The target is VapC, a bacterial ribonuclease of the kind found in toxin–antitoxin systems. The site considered here combines leucine-rich helical surfaces with loops that carry many charged side chains, and the binder is a nanobody (VHH) of 118 residues.

Target sequence: MIAIDTNVLLRYLLRDDEGQAERARRVIEGGERVLITDVVLAETVWTLAGRRYRATRADLIDLIHNLLQDANLRFEDDEVVWSALQAYRRTEADFADALIACKAEKLAAAGDELSTVYTFDDVALQLPGTAKP

Starting nanobody: QVQLQESGGGLVQAGGSLRLSCAASGYTVSTGSMGWYRQAPGKEREFVAAIYRNGVTNYADSVKGRFTISRDNAKNTVYLQMNSLKPEDTAVYYCAAGEGFYFPKAYWGQGTQVTVSS

Computed backbone of the complex, before any changes:
């Protein structure tokens, strides 16, 4: 199993660089299982939503859904990413906030050491298990 | 079924111009991202230009200022205007249609040959 960084994933998704796009494709489609960590996924979504690419919420939902359905891609915890995607669909929160909340909830349930995700962001308060400090 | 049909390739002298067209069926060019790629003999397919669904464009450094990507939503067609052509632009040019905003499982045309002679 290999892992990739955000730039490799973006070159693969966008195919927008003369040299790097084909090299990214060969790595990702080269037969090894590919790990996308939570940091890489969140940064990818953030970058695509930014001023350069201006992907819509609907575009990002489709992207995350398709990445989860790709048999060659692996995540830190597929259930956390699926739950974050559903929270992202049902709220106005950013995907990173949904991922934070869902990951925290999964860890709290496993160890009983974490019960609340604190945030100053009013939109993030739509997410389960969140509160203002 | 998505189908992409490239046209407009051919033989041209260095310094000349060509306009490539990519007519789409089963795919609406105004709602997706479209791109042009090229493959020279013995080389990997490489990026040339893209137009994303929101109208943002991107170009390979080797073609900036010479090539222009555009689309005509009424004709469901994407264009590549190629000016100041060089022998190194000789390649098979492929149209690609992205799956929504992004390209990794894109639909591809069959390609059109562009040959630039000195």

The site's helices contribute Y12, L13, L14, E22, R26, D59 and L63, among others, and its loops supply R15 to E18, R52 to A55, and D70. Numbering runs sequentially along each chain and follows no antibody scheme. All structures and binding outcomes here are computed, not measured. Each trial is compared with its parent, the best design up to that point.

## Trial 1: F103→I

According to the prediction, F103→I in CDR3 makes the binder worse at holding the target. In the parent, F103 rests against target R15 and shares a main-chain hydrogen bond with target L13. The variant cannot be placed reliably, so its contacts are unknown. A β-branched isoleucine may be a poor substitute for a flat ring beside arginine. The parent stays.

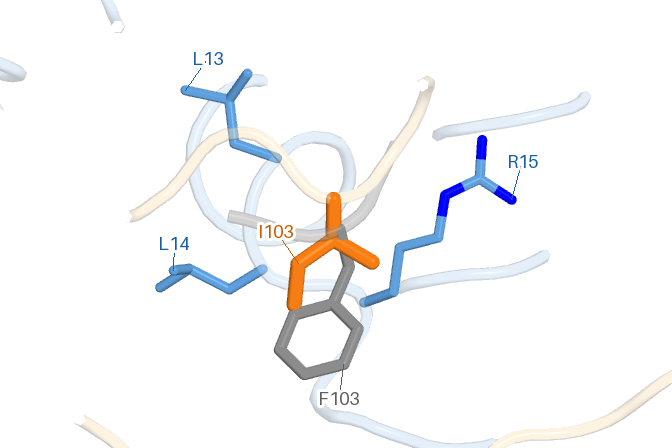
F103→I near target L13, L14 and R15, with the old side chain gray, the new one orange and target residues blue. Dashes in these pictures mark polar contacts in a single prediction; the text goes by what most predictions agree on, which may be fewer bonds.

## Trial 2: F103→Y

Per the model, binding after F103→Y moves downward relative to the parent. Tyrosine preserves the ring that meets target R15 and adds only a hydroxyl, yet no dependable complex emerges. The hydroxyl may lack room or a partner, although the contacts do not settle this. F103 is retained.

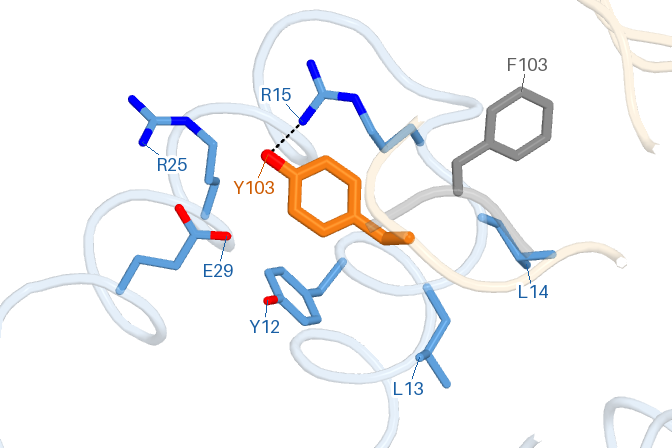
F103→Y with target Y12, L13, L14, R15, R25 and E29.

## Trial 3: E99→R and F103→G

Together, the CDR3 mutations E99→R and F103→G push predicted binding downward. The parent's E99 only grazes target N66, whereas F103 engages target L13 and R15. Glycine removes the ring and loosens the backbone, a plausible cost, but the variant's position is uncertain and the two effects cannot be separated. Neither mutation is kept.

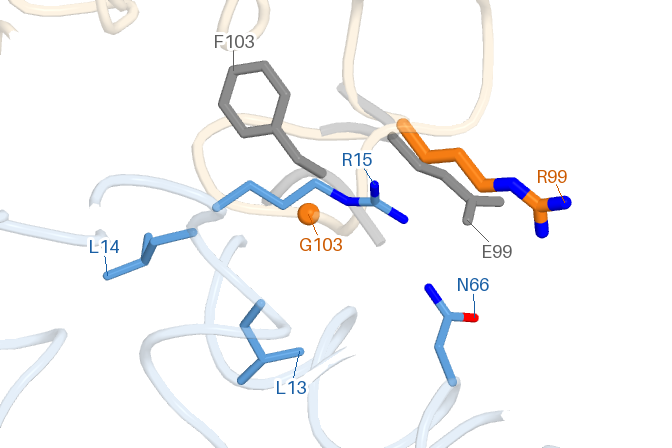
E99→R and F103→G, laid onto the parent's pose, with target L13, L14, R15 and N66.

## Trial 4: K105→Y

If K105→Y is introduced in CDR3, the predicted verdict for binding is impairment. K105 has no persistent contact with the target in the parent, and the variant has no well-defined placement, so contacts do not explain the loss. The positive charge may help at a distance, near acidic residues such as target D70. The lysine stays.

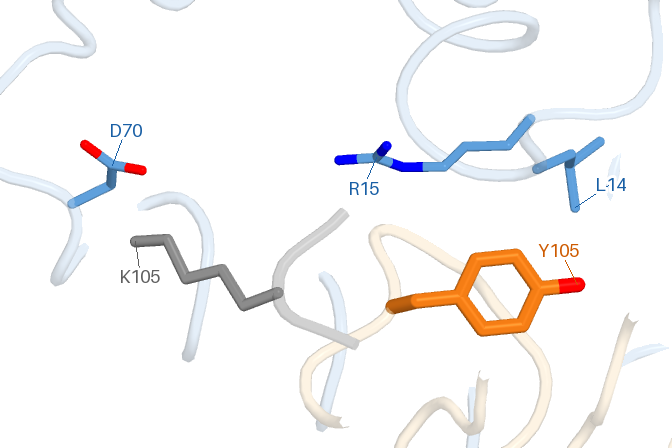
K105→Y, superimposed on the parent's pose, with target L14, R15 and D70.

## Trial 5: F101→Q

In this binder, F101→Q is predicted to reduce binding. The parent's CDR3 ring lies against target L14, Y53, A55 and D59, spanning two separate stretches of the target chain. Glutamine is flexible and polar, and probably cannot replace that broad nonpolar contact, though the variant's geometry is unresolved. The mutation is dropped.

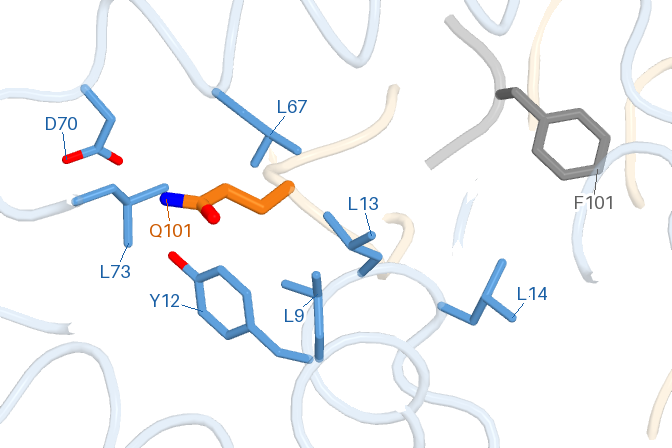
F101→Q, laid onto the parent's pose, with target residues including Y12, L13, L14, L67 and D70.

## Trial 6: F103→P

For the F103→P variant, the computed result is a loss of binding relative to the parent. Proline removes the ring beside target R15, restricts the backbone and has no amide hydrogen to donate, which could disturb the main-chain bond to target L13. Without a trustworthy structure this remains an inference. The parent is unchanged.

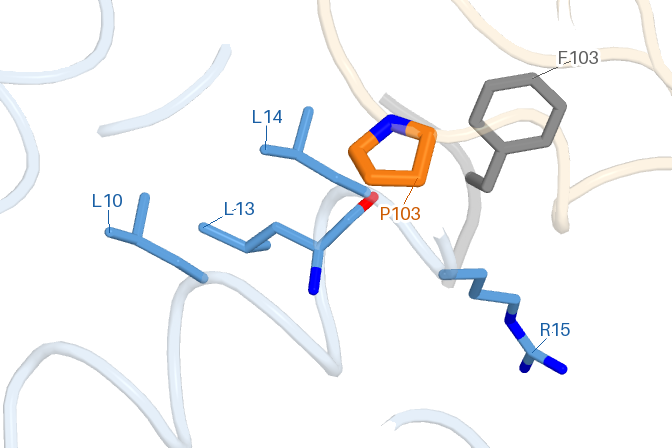
F103→P, superimposed on the parent's pose, with target L10, L13, L14 and R15.

## Trial 7: R53→K and N58→P

According to the prediction, R53→K with N58→P, both in CDR2, weakens the binder's hold. In the parent, R53 forms a salt bridge with target D59, and N58 hydrogen-bonds to target D16. Lysine keeps the charge with a shorter reach, while proline removes the side-chain amide and may distort the strand. The variant docks uncertainly, and either mutation could be responsible. Both are discarded.

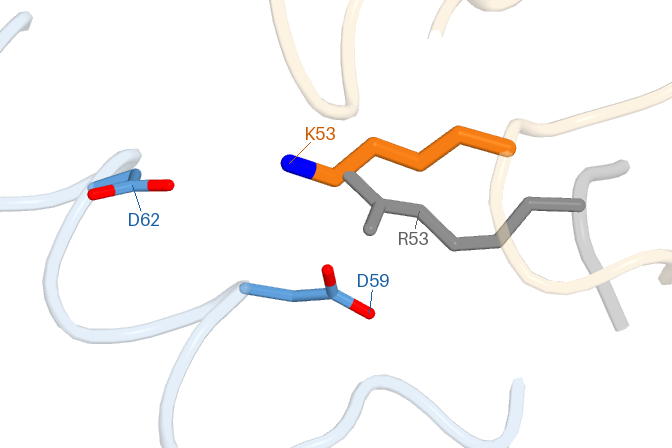
R53→K with target D59 and D62.

## Trial 8: F103→N

Per the model, F103→N moves binding below that of the parent. No reliable arrangement is found, but a small polar amide presumably offers target R15 less surface than a phenyl ring does. Since tyrosine also fares worse, the position seems to favor both the shape and the nonpolar edge of phenylalanine, which stays.

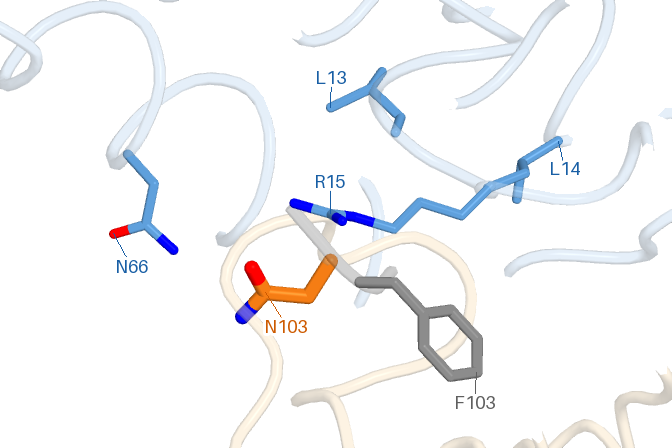
F103→N, laid onto the parent's pose, with target L13, L14, R15 and N66.

## Trial 9: P104→A

The CDR3 mutation P104→A pushes predicted binding upward. Alanine preserves proline's packing against target Y12 and L13, and its backbone gains hydrogen bonds to the main chain of target L13 and to target R15. Replacing proline frees an amide hydrogen and relaxes the backbone, which probably lets the loop pair more closely with the target. The variant becomes the parent.

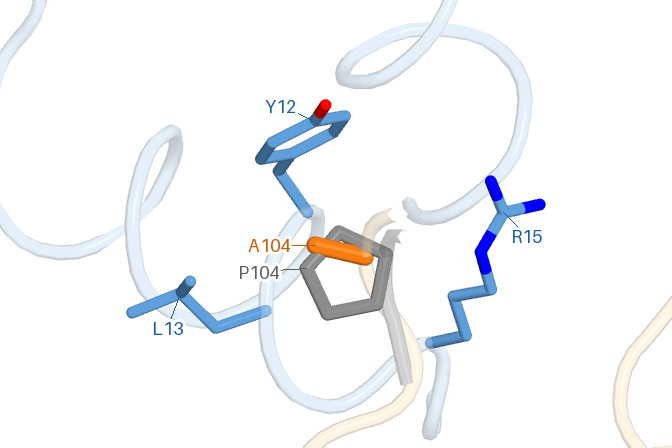
P104→A with target Y12, L13 and R15.

## Trial 10: Y102→F

If Y102→F is introduced in CDR3, the predicted verdict is improved binding. Y102 hydrogen-bonds to target N66 in the starting design, but in the present parent it only lies against target L13 and L63. Phenylalanine keeps both contacts and adds target L14 and L48, while binder R53 loses its packing against target D59. A ring without a hydroxyl plausibly settles more easily among leucines. The mutation is carried forward.

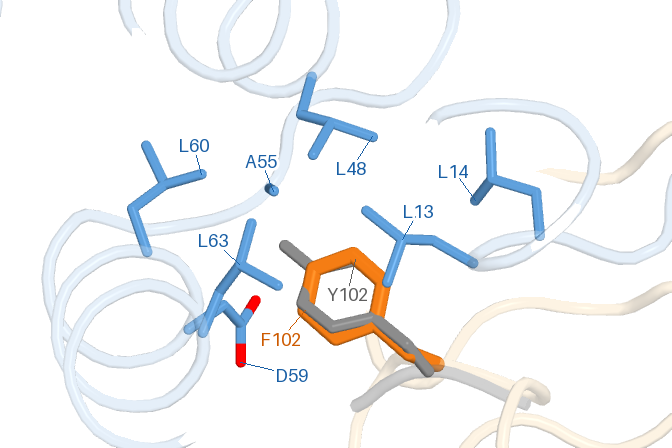
Y102→F with target residues including L13, L14, L48, D59 and L63.

## Trial 11: Y52→I

In this binder, Y52→I in CDR2 is expected to reduce binding sharply. The parent's Y52 leans on target Y53, an aromatic neighbor. Isoleucine is shorter and branched, and may be unable to reproduce that contact despite being hydrophobic. The variant yields no credible complex in which to check this, and it is set aside.

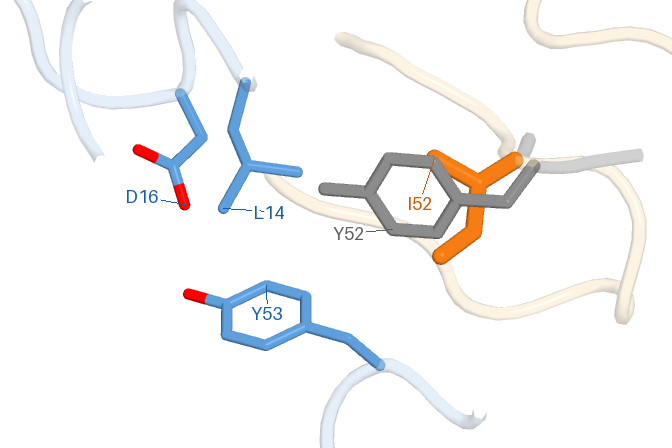
Y52→I with target L14, D16 and Y53.

## Trial 12: F101→W and F103→D

For the variant combining F101→W and F103→D, the computed result is a large loss of binding. In the parent, F101 touches target Y53, A55 and D59, while F103 lies against target L14 and R15 and makes backbone hydrogen bonds to target L13 and R15. Tryptophan may crowd the first patch, and aspartate would put a charge beside a leucine in the second. The new contacts are unknown, and neither mutation can be blamed alone. Both are dropped.

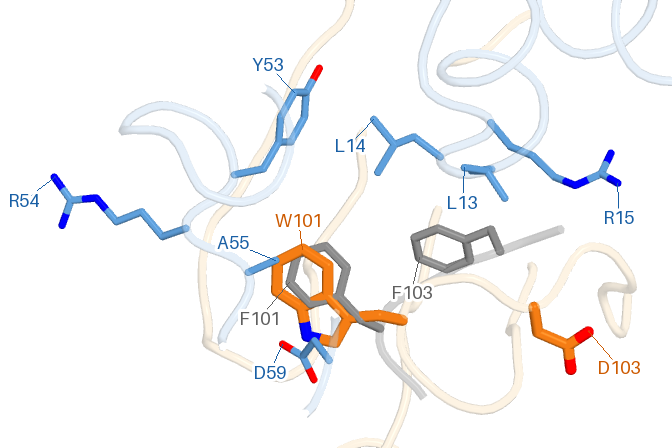
F101→W and F103→D with target L13 to R15, Y53 to A55, and D59.

## Trial 13: V56→A and F103→Y

According to the prediction, V56→A with F103→Y makes the binder far worse at holding the target. V56, in CDR2, merely brushes target R52, Y53 and R54, whereas F103 is closely engaged with target L13 to R15. The variant has no settled position. Trial 2 makes tyrosine the likelier cause, but a cost from alanine cannot be excluded. The parent stands.

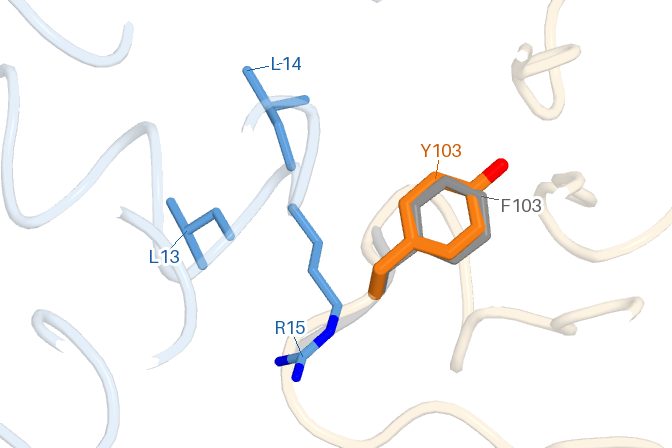
F103→Y with target L13, L14 and R15.

## Trial 14: Y52→F

Per the model, binding after Y52→F moves upward relative to the parent. The ring still meets target Y53 and now also target L14 and D16. Elsewhere, binder N58 gains a hydrogen bond to the backbone of target D16, and binder R38 loses a salt bridge to target E18. Taken with the isoleucine result, this suggests that the ring is useful here and fits better without its hydroxyl. The mutation is kept.

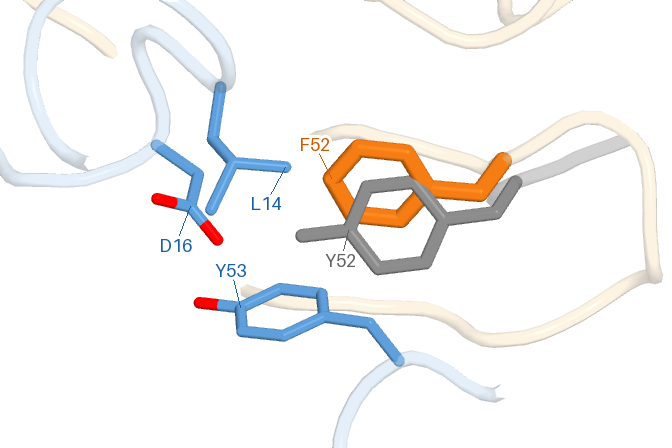
Y52→F with target L14, D16 and Y53.

## Trial 15: R53→S and E99→R

Together, R53→S in CDR2 and E99→R in CDR3 push predicted binding upward. The contacts do not explain why. The salt bridge from binder R53 to target D59 disappears, neither new residue touches the target consistently, and binder F102 loses contact with target L14. Redistributed charge or altered loop shape might contribute, but neither mutation can be credited alone. Both are kept.

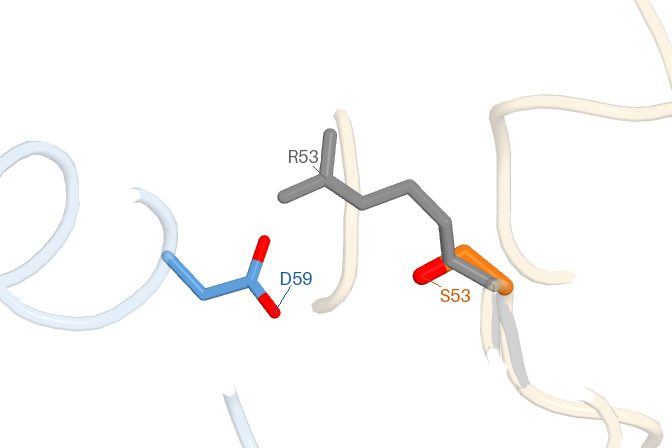
R53→S with target D59.

## The resulting design

The best design carries Y52→F, R53→S, E99→R, Y102→F and P104→A. Its predicted binding is far better than that of the starting nanobody, and its interface is modeled with confidence.

Final nanobody: QVQLQESGGGLVQAGGSLRLSCAASGYTVSTGSMGWYRQAPGKEREFVAAIFSNGVTNYADSVKGRFTISRDNAKNTVYLQMNSLKPEDTAVYYCAAGRGFFFAKAYWGQGTQVTVSS

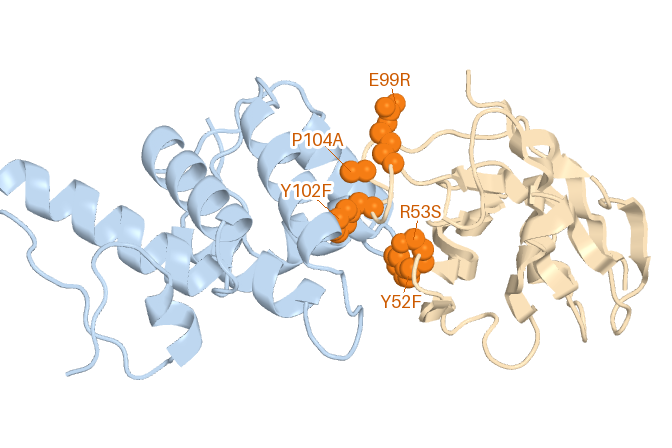
The whole final complex, with the target pale blue, the binder pale orange and side chains that differ from the start as orange spheres.

## What the target wants

The predictions favor a CDR3 with phenylalanines at 101, 102 and 103, followed by alanine. F101 covers target Y53, A55 and D59; F102 sits among target L13, L48, D59 and L63; and F103 lies against target L14 and R15. Both F103 and A104 hydrogen-bond to the main chain of target L13, so an available backbone appears to matter alongside the rings. In CDR2, phenylalanine is also preferred at 52, against target L14, D16 and Y53.

Polar and framework contacts surround this core in the final model, although most are untested individually. Binder N54 bonds to the backbone of target Y53 and R54, N58 to target D16, and S62 to target E18. Binder E44 and K105 form salt bridges with target R26 and D70, respectively, while binder Y37, F47 and W108 cover the target loop from R15 to D17.

The predictions disfavor every tested replacement of binder F103, even tyrosine, as well as glutamine at 101, isoleucine at 52 and tyrosine at 105. They also argue against proline at 104 and ring hydroxyls at 52 and 102. The salt bridge to target D59 appears dispensable, at least when R53→S accompanies E99→R. Above all, they favor plain aromatic rings on the leucine-rich surface and a backbone free to pair with target L13.